A phenylalanine, the second of two in a row, sits in a short helical stretch of the target, a DUF3299 domain-containing protein from a Saprospiraceae bacterium. The binder is a nanobody, and residues are numbered sequentially along each chain rather than by an antibody scheme.

Target: MKIINNKFRYAVLALILFQVCSLKAQGDWELLSKVSFKKMMDENMGFEVDFPLFSKDLQSRENTLVELRGFIIPTDGYKNQQEFVFSQFPYKNCFFCGGAGPETVIEVHTLKPILYTSEKITLRGKLKLNRSDLNRLMFQLSNAEKIDP

Starting nanobody: DVQLVESGGGLVQPGGSLRLSCAASGFNFTFKFMGWFRQAPGKEREFIGAITGIRGNTYYAVSEKGRFTISRDNSKNTLYLQMNSLRPEDTAVYYCAALFFSAYPGRPESYDYWGQGTLVTVSS

This is the structural model for those sequences.
């Protein structure tokens, strides 16, 4: 029987690689999921809104750097490649297609233009929580930049 | 350029039905929230309902009592509003709109692009 320690070393390396990949795949979307919603009636407009209630954990991370792995939602005609929507899930399964909740998308404002790609990318930027402007998403990532693997 | 063009409006008697269409171009229609609004003379623009992209989940104003149905045909880039049991108070200009950046489809201010509107008159 060959020395088992080489196979054990490869198994340990595989476990370490799996853990690293799992951590990258999650990113800080888990943090953003720490939001609940309260239905509120807008009496003037005659509809219910899902108003976000940000957890203490989420609020404590406001204005700090976060990293998110996800997908650029393709949009036409929006300002230069510095403002766009970024999604935890591919756009076919994203919030705007009815596949996921509003906690899975974030409005991104970048320092430099980022070329569109359909591939999953990593963005790093400052987390903003939008409590007041209902014309925009509840999460914003400011001063964002693309991080290469 | 983004364009939204409503059609199908006109004069209809009380109790009648109409189906409005909204032809979309210049953006990826299949993946966008779309909404229907109306504006009666002298009133604010009123939310009717909205529909998500591929899965077609619908959201209706609380005041809406099930007479109107929103649908979409992504192969034709067309949004629809089926209106049944029409009443004189349904007389309004009806608008379709596209939402790109908000999670609040009931607010007119959340919508980035608007059609020109189509007039529906419900009268004897």

Nothing here is measured: every structure and outcome is a computed prediction. Each mutant is built on and compared with the current lead, initially the starting nanobody.

## S102R

S102 lies in CDR3, with unknown contacts because the starting nanobody cannot be placed reliably on the target. Scoring puts S102R below the current lead in predicted binding. The mutant's placement is also uncertain, so contacts offer no explanation. Serine stays.

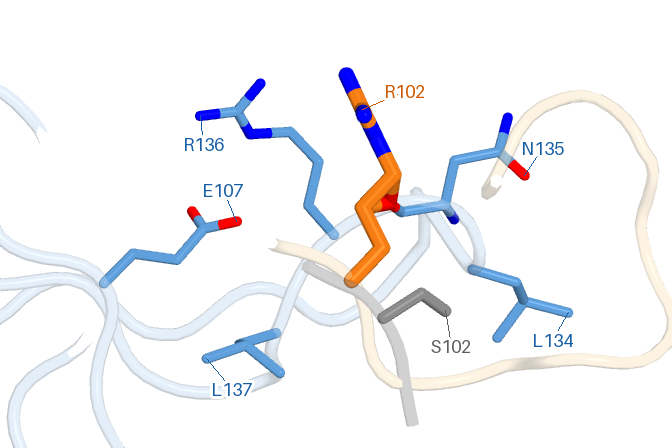
S102R, with the old side chain gray, the new one orange, and target residues including E107, N135 and R136 blue. Each close-up shows one of several predicted models, with close polar atoms joined by dashes; the discussion ignores those that don't recur across predictions.

## A103I

Neighbouring A103 likewise has no assignable contacts. For A103I, the predicted direction of binding is upward. A defined complex emerges, with I103 against target F95 and P102, suggesting that the larger side chain fills a hydrophobic patch. This mutant becomes the current lead.

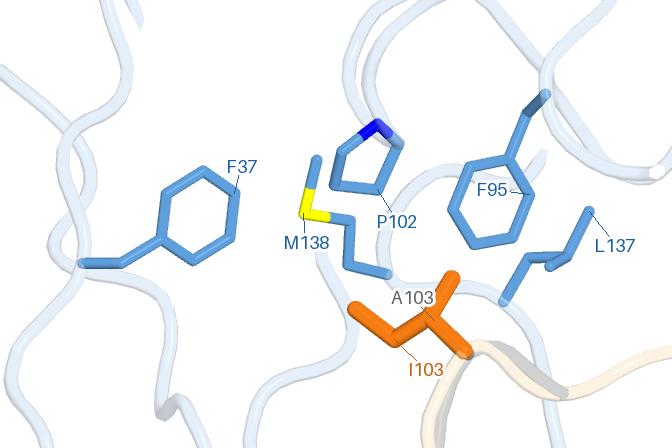
A103I with target F95, P102 and M138.

## P108M

CDR3 residue P108 rests on target M45. The model suggests that P108M leaves affinity about where it was. Methionine finds no lasting partner, and binder L99 loses contact with target F96, so neither contact appears essential. Proline stays.

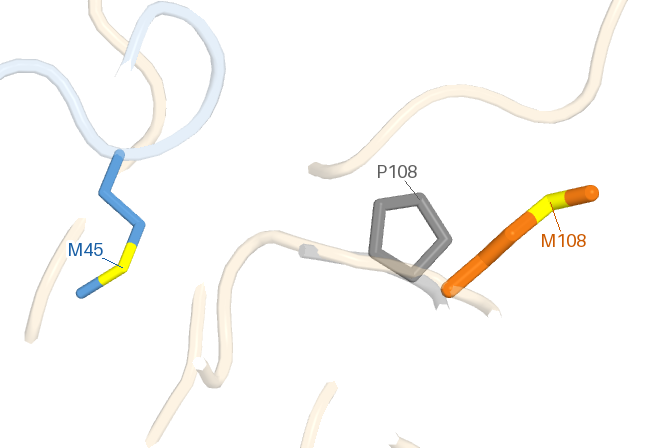
P108M with target M45.

## K32F

K32, in CDR1, hydrogen-bonds to the backbone of target P74. According to the prediction, K32F makes the binder worse at holding the target. The complex becomes uncertain, perhaps because phenylalanine cannot donate that bond. Lysine is retained.

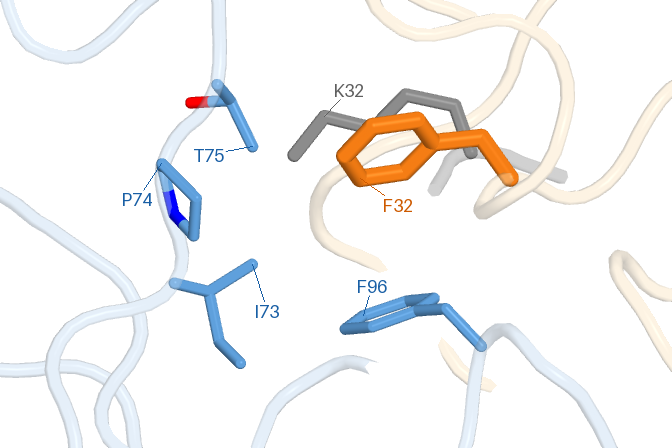
K32F with target P74, T75 and F96.

## F33H

F33, also in CDR1, lies against the target's phenylalanine pair, F95 and F96. In the F33H mutant, predicted recognition is far poorer. No dependable binding geometry remains, probably because histidine is too polar for this surface. The mutation is dropped.

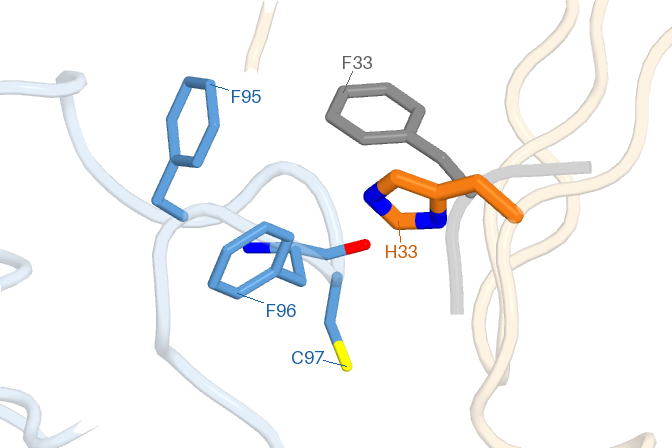
F33H with target F95, F96 and C97.

## F101W

CDR3 residue F101 touches target V85 and E107 and shares a backbone hydrogen bond with target L137. F101W ranks about level with the current lead in computed binding. Tryptophan keeps those contacts and adds target E83, F84 and R136, while binder framework F47 meets target F47. Phenylalanine apparently suffices, and it stays.

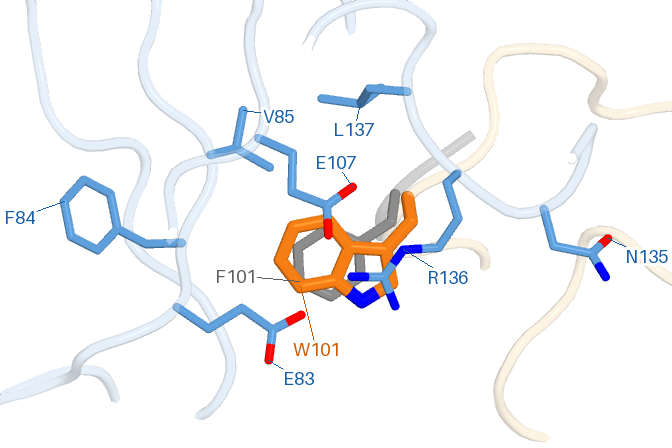
F101W with target E83, F84, V85, E107 and L137.

## F31M

F31, in CDR1, packs against target Y91 and C97. Predicted binding shows no clear movement with F31M. Methionine keeps both partners and reaches target P74, and the F47 residues of the two chains again meet. A flexible hydrophobic chain seems able to replace the ring, but the lead is unchanged.

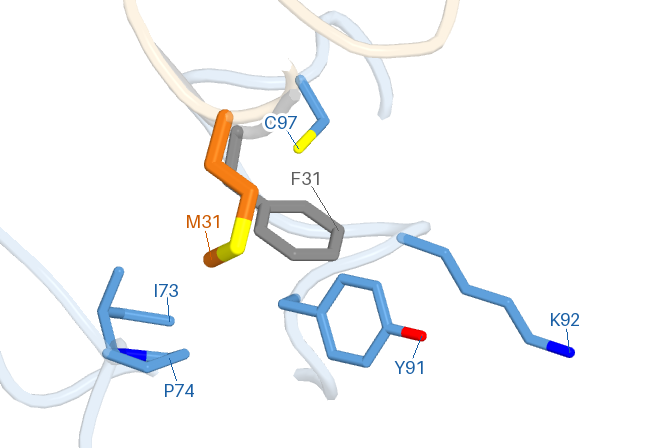
F31M with target P74, Y91 and C97.

## G53I

G53, in CDR2, forms a backbone-to-backbone hydrogen bond with target F96. The model suggests that G53I leaves affinity far lower than before. The nanobody loses its defined placement, plausibly because a branched side chain cannot fit where the backbones approach so closely. Glycine stays.

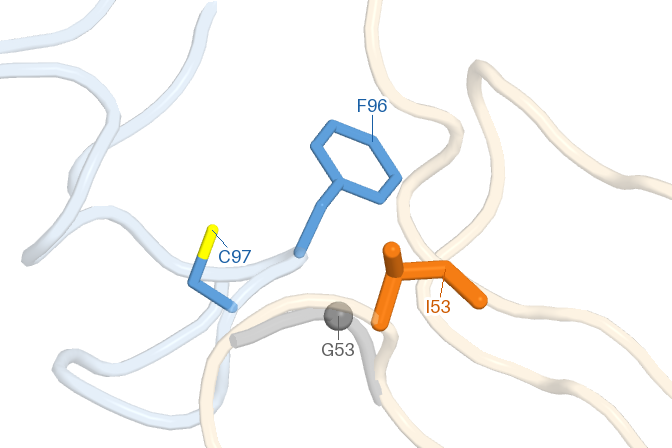
G53I laid onto the lead's pose, with target F96 and C97.

## T52L

Adjacent T52 sits against target C97 and G98. According to the prediction, T52L makes the binder much worse at holding the target. Its contacts can no longer be assigned, but leucine may be too long for this snug spot. Threonine is kept.

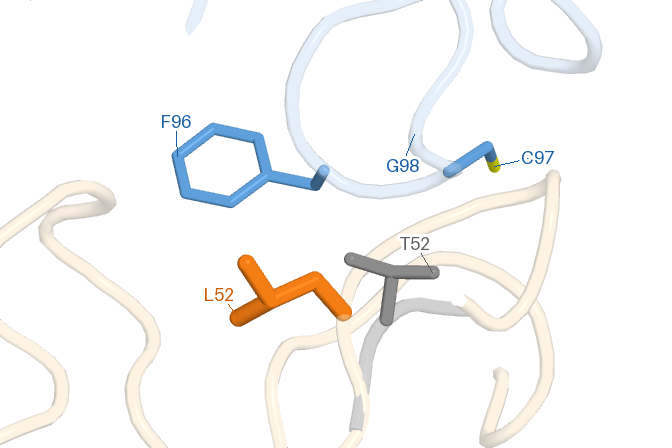
T52L laid onto the lead's pose, with target F96, C97 and G98.

## S110D

CDR3 residue S110 hydrogen-bonds to the backbone of target L134, and its own backbone bonds to target N135. In the S110D mutant, modelled recognition is far poorer. No reliable complex forms, possibly because aspartate replaces a hydrogen-bond donor with a negative charge beside the target's backbone. The mutation is discarded.

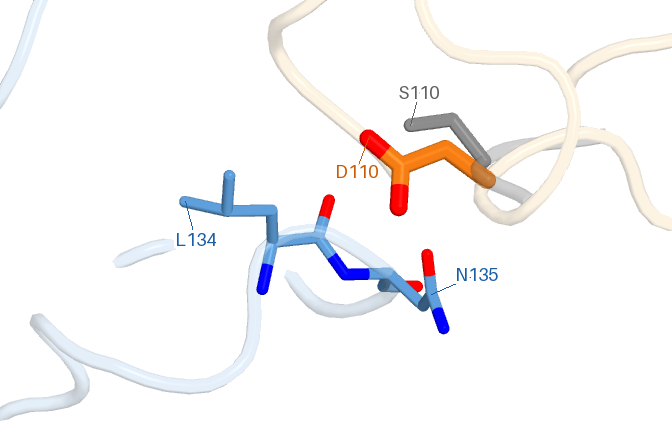
S110D laid onto the lead's pose, with target L134 and N135.

## F33I

F33I replaces the CDR1 ring that contacts target F95 and F96. Its predicted binding is roughly level with the current lead's. Isoleucine touches both rings, which, given the histidine result, suggests that hydrophobicity matters more here than aromaticity. The lead keeps F33.

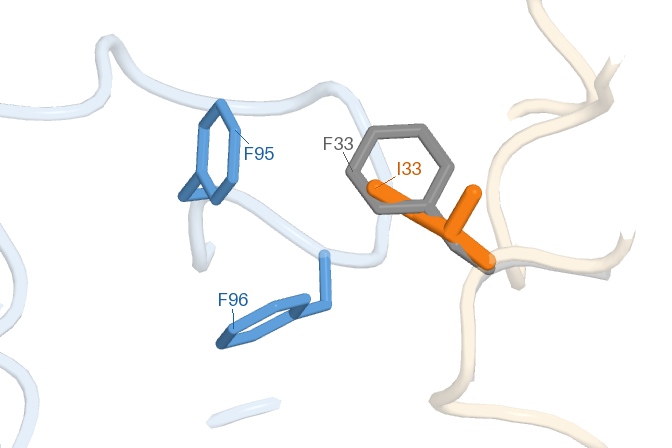
F33I with target F95 and F96.

## R55Q

R55, in CDR2, hydrogen-bonds to target N93, pairs backbones with target C97, and lies along target C97, G98 and G99. With R55Q, predicted binding holds about steady. Glutamine keeps the backbone bond and the packing against C97 and G98, probably the important part. Elsewhere, the two F47 residues meet and binder L99 leaves target F96. Arginine stays.

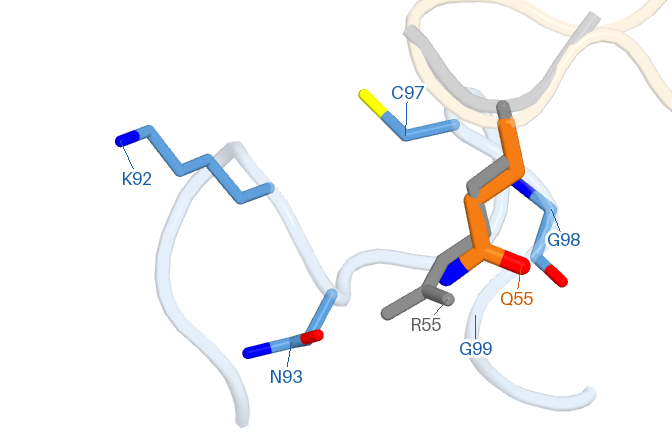
R55Q with target N93, C97, G98 and G99.

## R107Y

CDR3 residue R107 forms a salt bridge with target D42, touches target L134 and hydrogen-bonds to target N135. The model suggests that R107Y raises affinity. Tyrosine hydrogen-bonds to D42 and nestles among target M45, F47, V49 and L134, a hydrophobic surface that likely suits a ring better than a charge.

Binder F47 also meets target F47, binder V62 pairs backbones with target G46, and binder I103 reaches target M138, while binder P108 releases target M45. This mutant becomes the current lead.

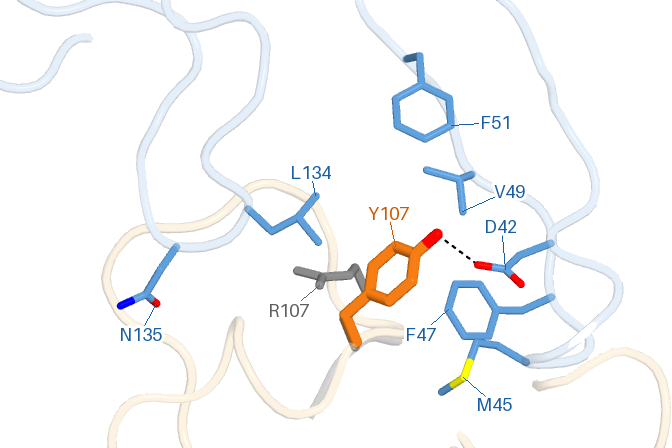
R107Y with target D42, M45, F47, V49 and L134.

## F100R

F100, in CDR3, only grazes target D76 and F96. According to the prediction, F100R makes the binder better at holding the target. Arginine forms a salt bridge with target E83, which apparently outweighs the nearby positive charge of target R136 and the lost packing of binder S102 against target N135. F100R joins the current lead.

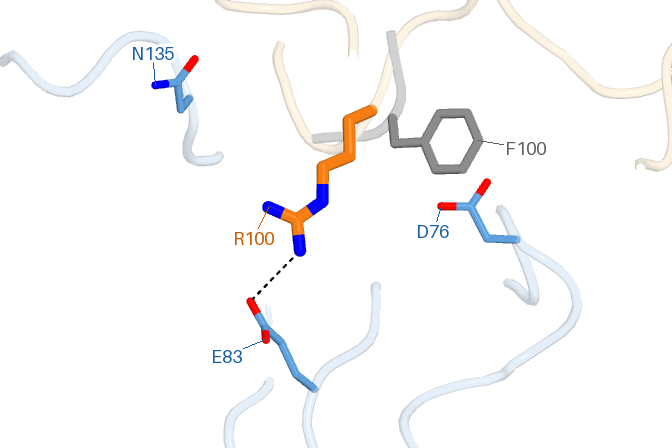
F100R with target D76, E83 and N135.

## G53E

G53E puts an acidic side chain where the CDR2 backbone bonds to target F96. In this mutant, predicted recognition is far poorer. The nanobody shifts and glutamate has no consistent partner. Binder K32 moves onto target F95 and F96, while binder F31 loses target Y91, K92 and C97. As with isoleucine, crowding is the likely cause. Glycine stays.

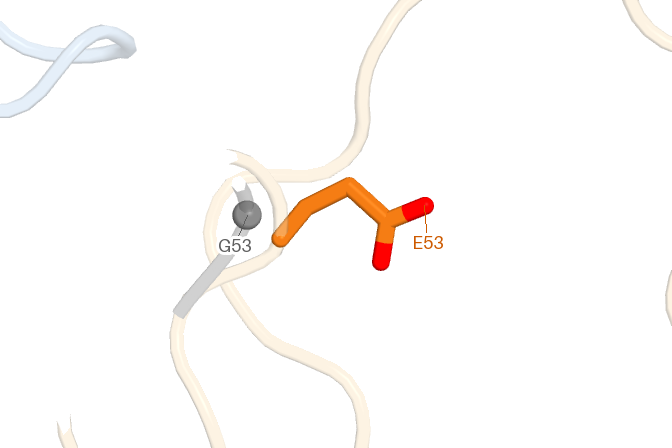
G53E, with the old binder laid onto the mutant's pose.

## G53S

G53S gives the same glycine, backbone-bonded to target F96, a small polar side chain. Scoring places it below the current lead in predicted binding. Serine keeps the bond and adds another to the F96 backbone, and binder R100 bonds to the backbone of target N135. However, binder F31 trades target K92 and C97 for P74 and T75, and binder L99 loses target F96. Even a small side chain seems to disturb the fit, so glycine is retained.

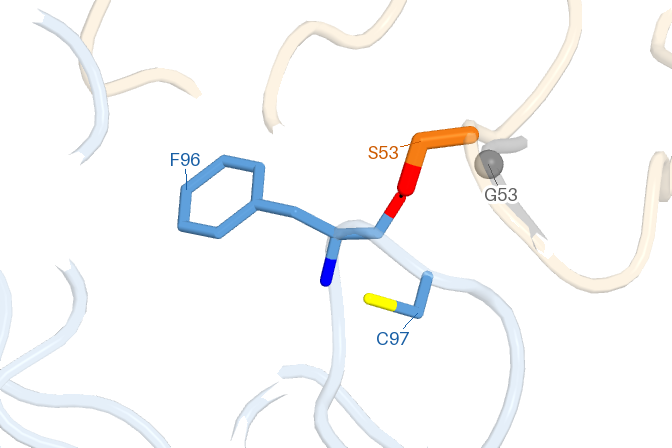
G53S with target F96 and C97.

## What this target wants

The best design overall is F100R/A103I/R107Y. Its predicted binding is far better than that of the starting nanobody, and its interface is modelled with moderate confidence.

Final nanobody: DVQLVESGGGLVQPGGSLRLSCAASGFNFTFKFMGWFRQAPGKEREFIGAITGIRGNTYYAVSEKGRFTISRDNSKNTLYLQMNSLRPEDTAVYYCAALRFSIYPGYPESYDYWGQGTLVTVSS

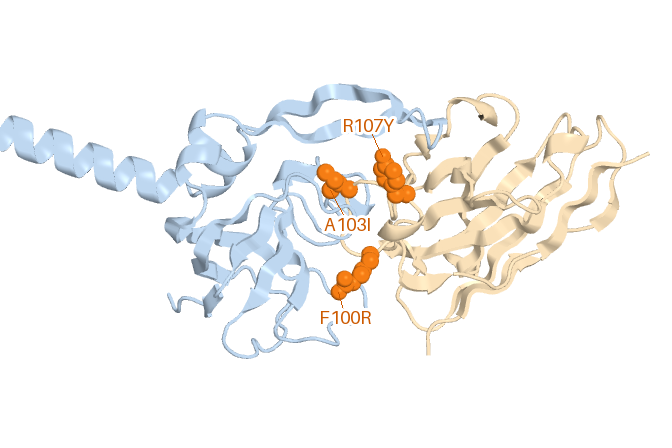
The final complex, with the target pale blue, the binder pale orange and the F100R/A103I/R107Y side chains as orange spheres.

The predictions favor hydrophobic cover for the helix bearing target F95 and F96: isoleucine at binder position 103, and phenylalanine or isoleucine at 33. Nearby, binder position 31 accepts phenylalanine or methionine. Lysine is preferred to phenylalanine at 32, where in the final complex it bonds to the backbone of target T75 and forms a salt bridge with target D76.

In CDR2, they favor a close backbone approach, with compact threonine at 52 and glycine at 53, while 55 takes arginine or glutamine. In CDR3, they favor tyrosine at 107 for the hydrophobic patch beside target D42, arginine at 100 opposite target E83, and serine at 110. Either aromatic residue tried at 101 serves.

The changes to avoid, by these predictions, are any of the tested side chains at binder position 53, extra bulk at 52, histidine at 33, arginine at 102 and a negative charge at 110. Added contacts alone do not ensure better predicted binding.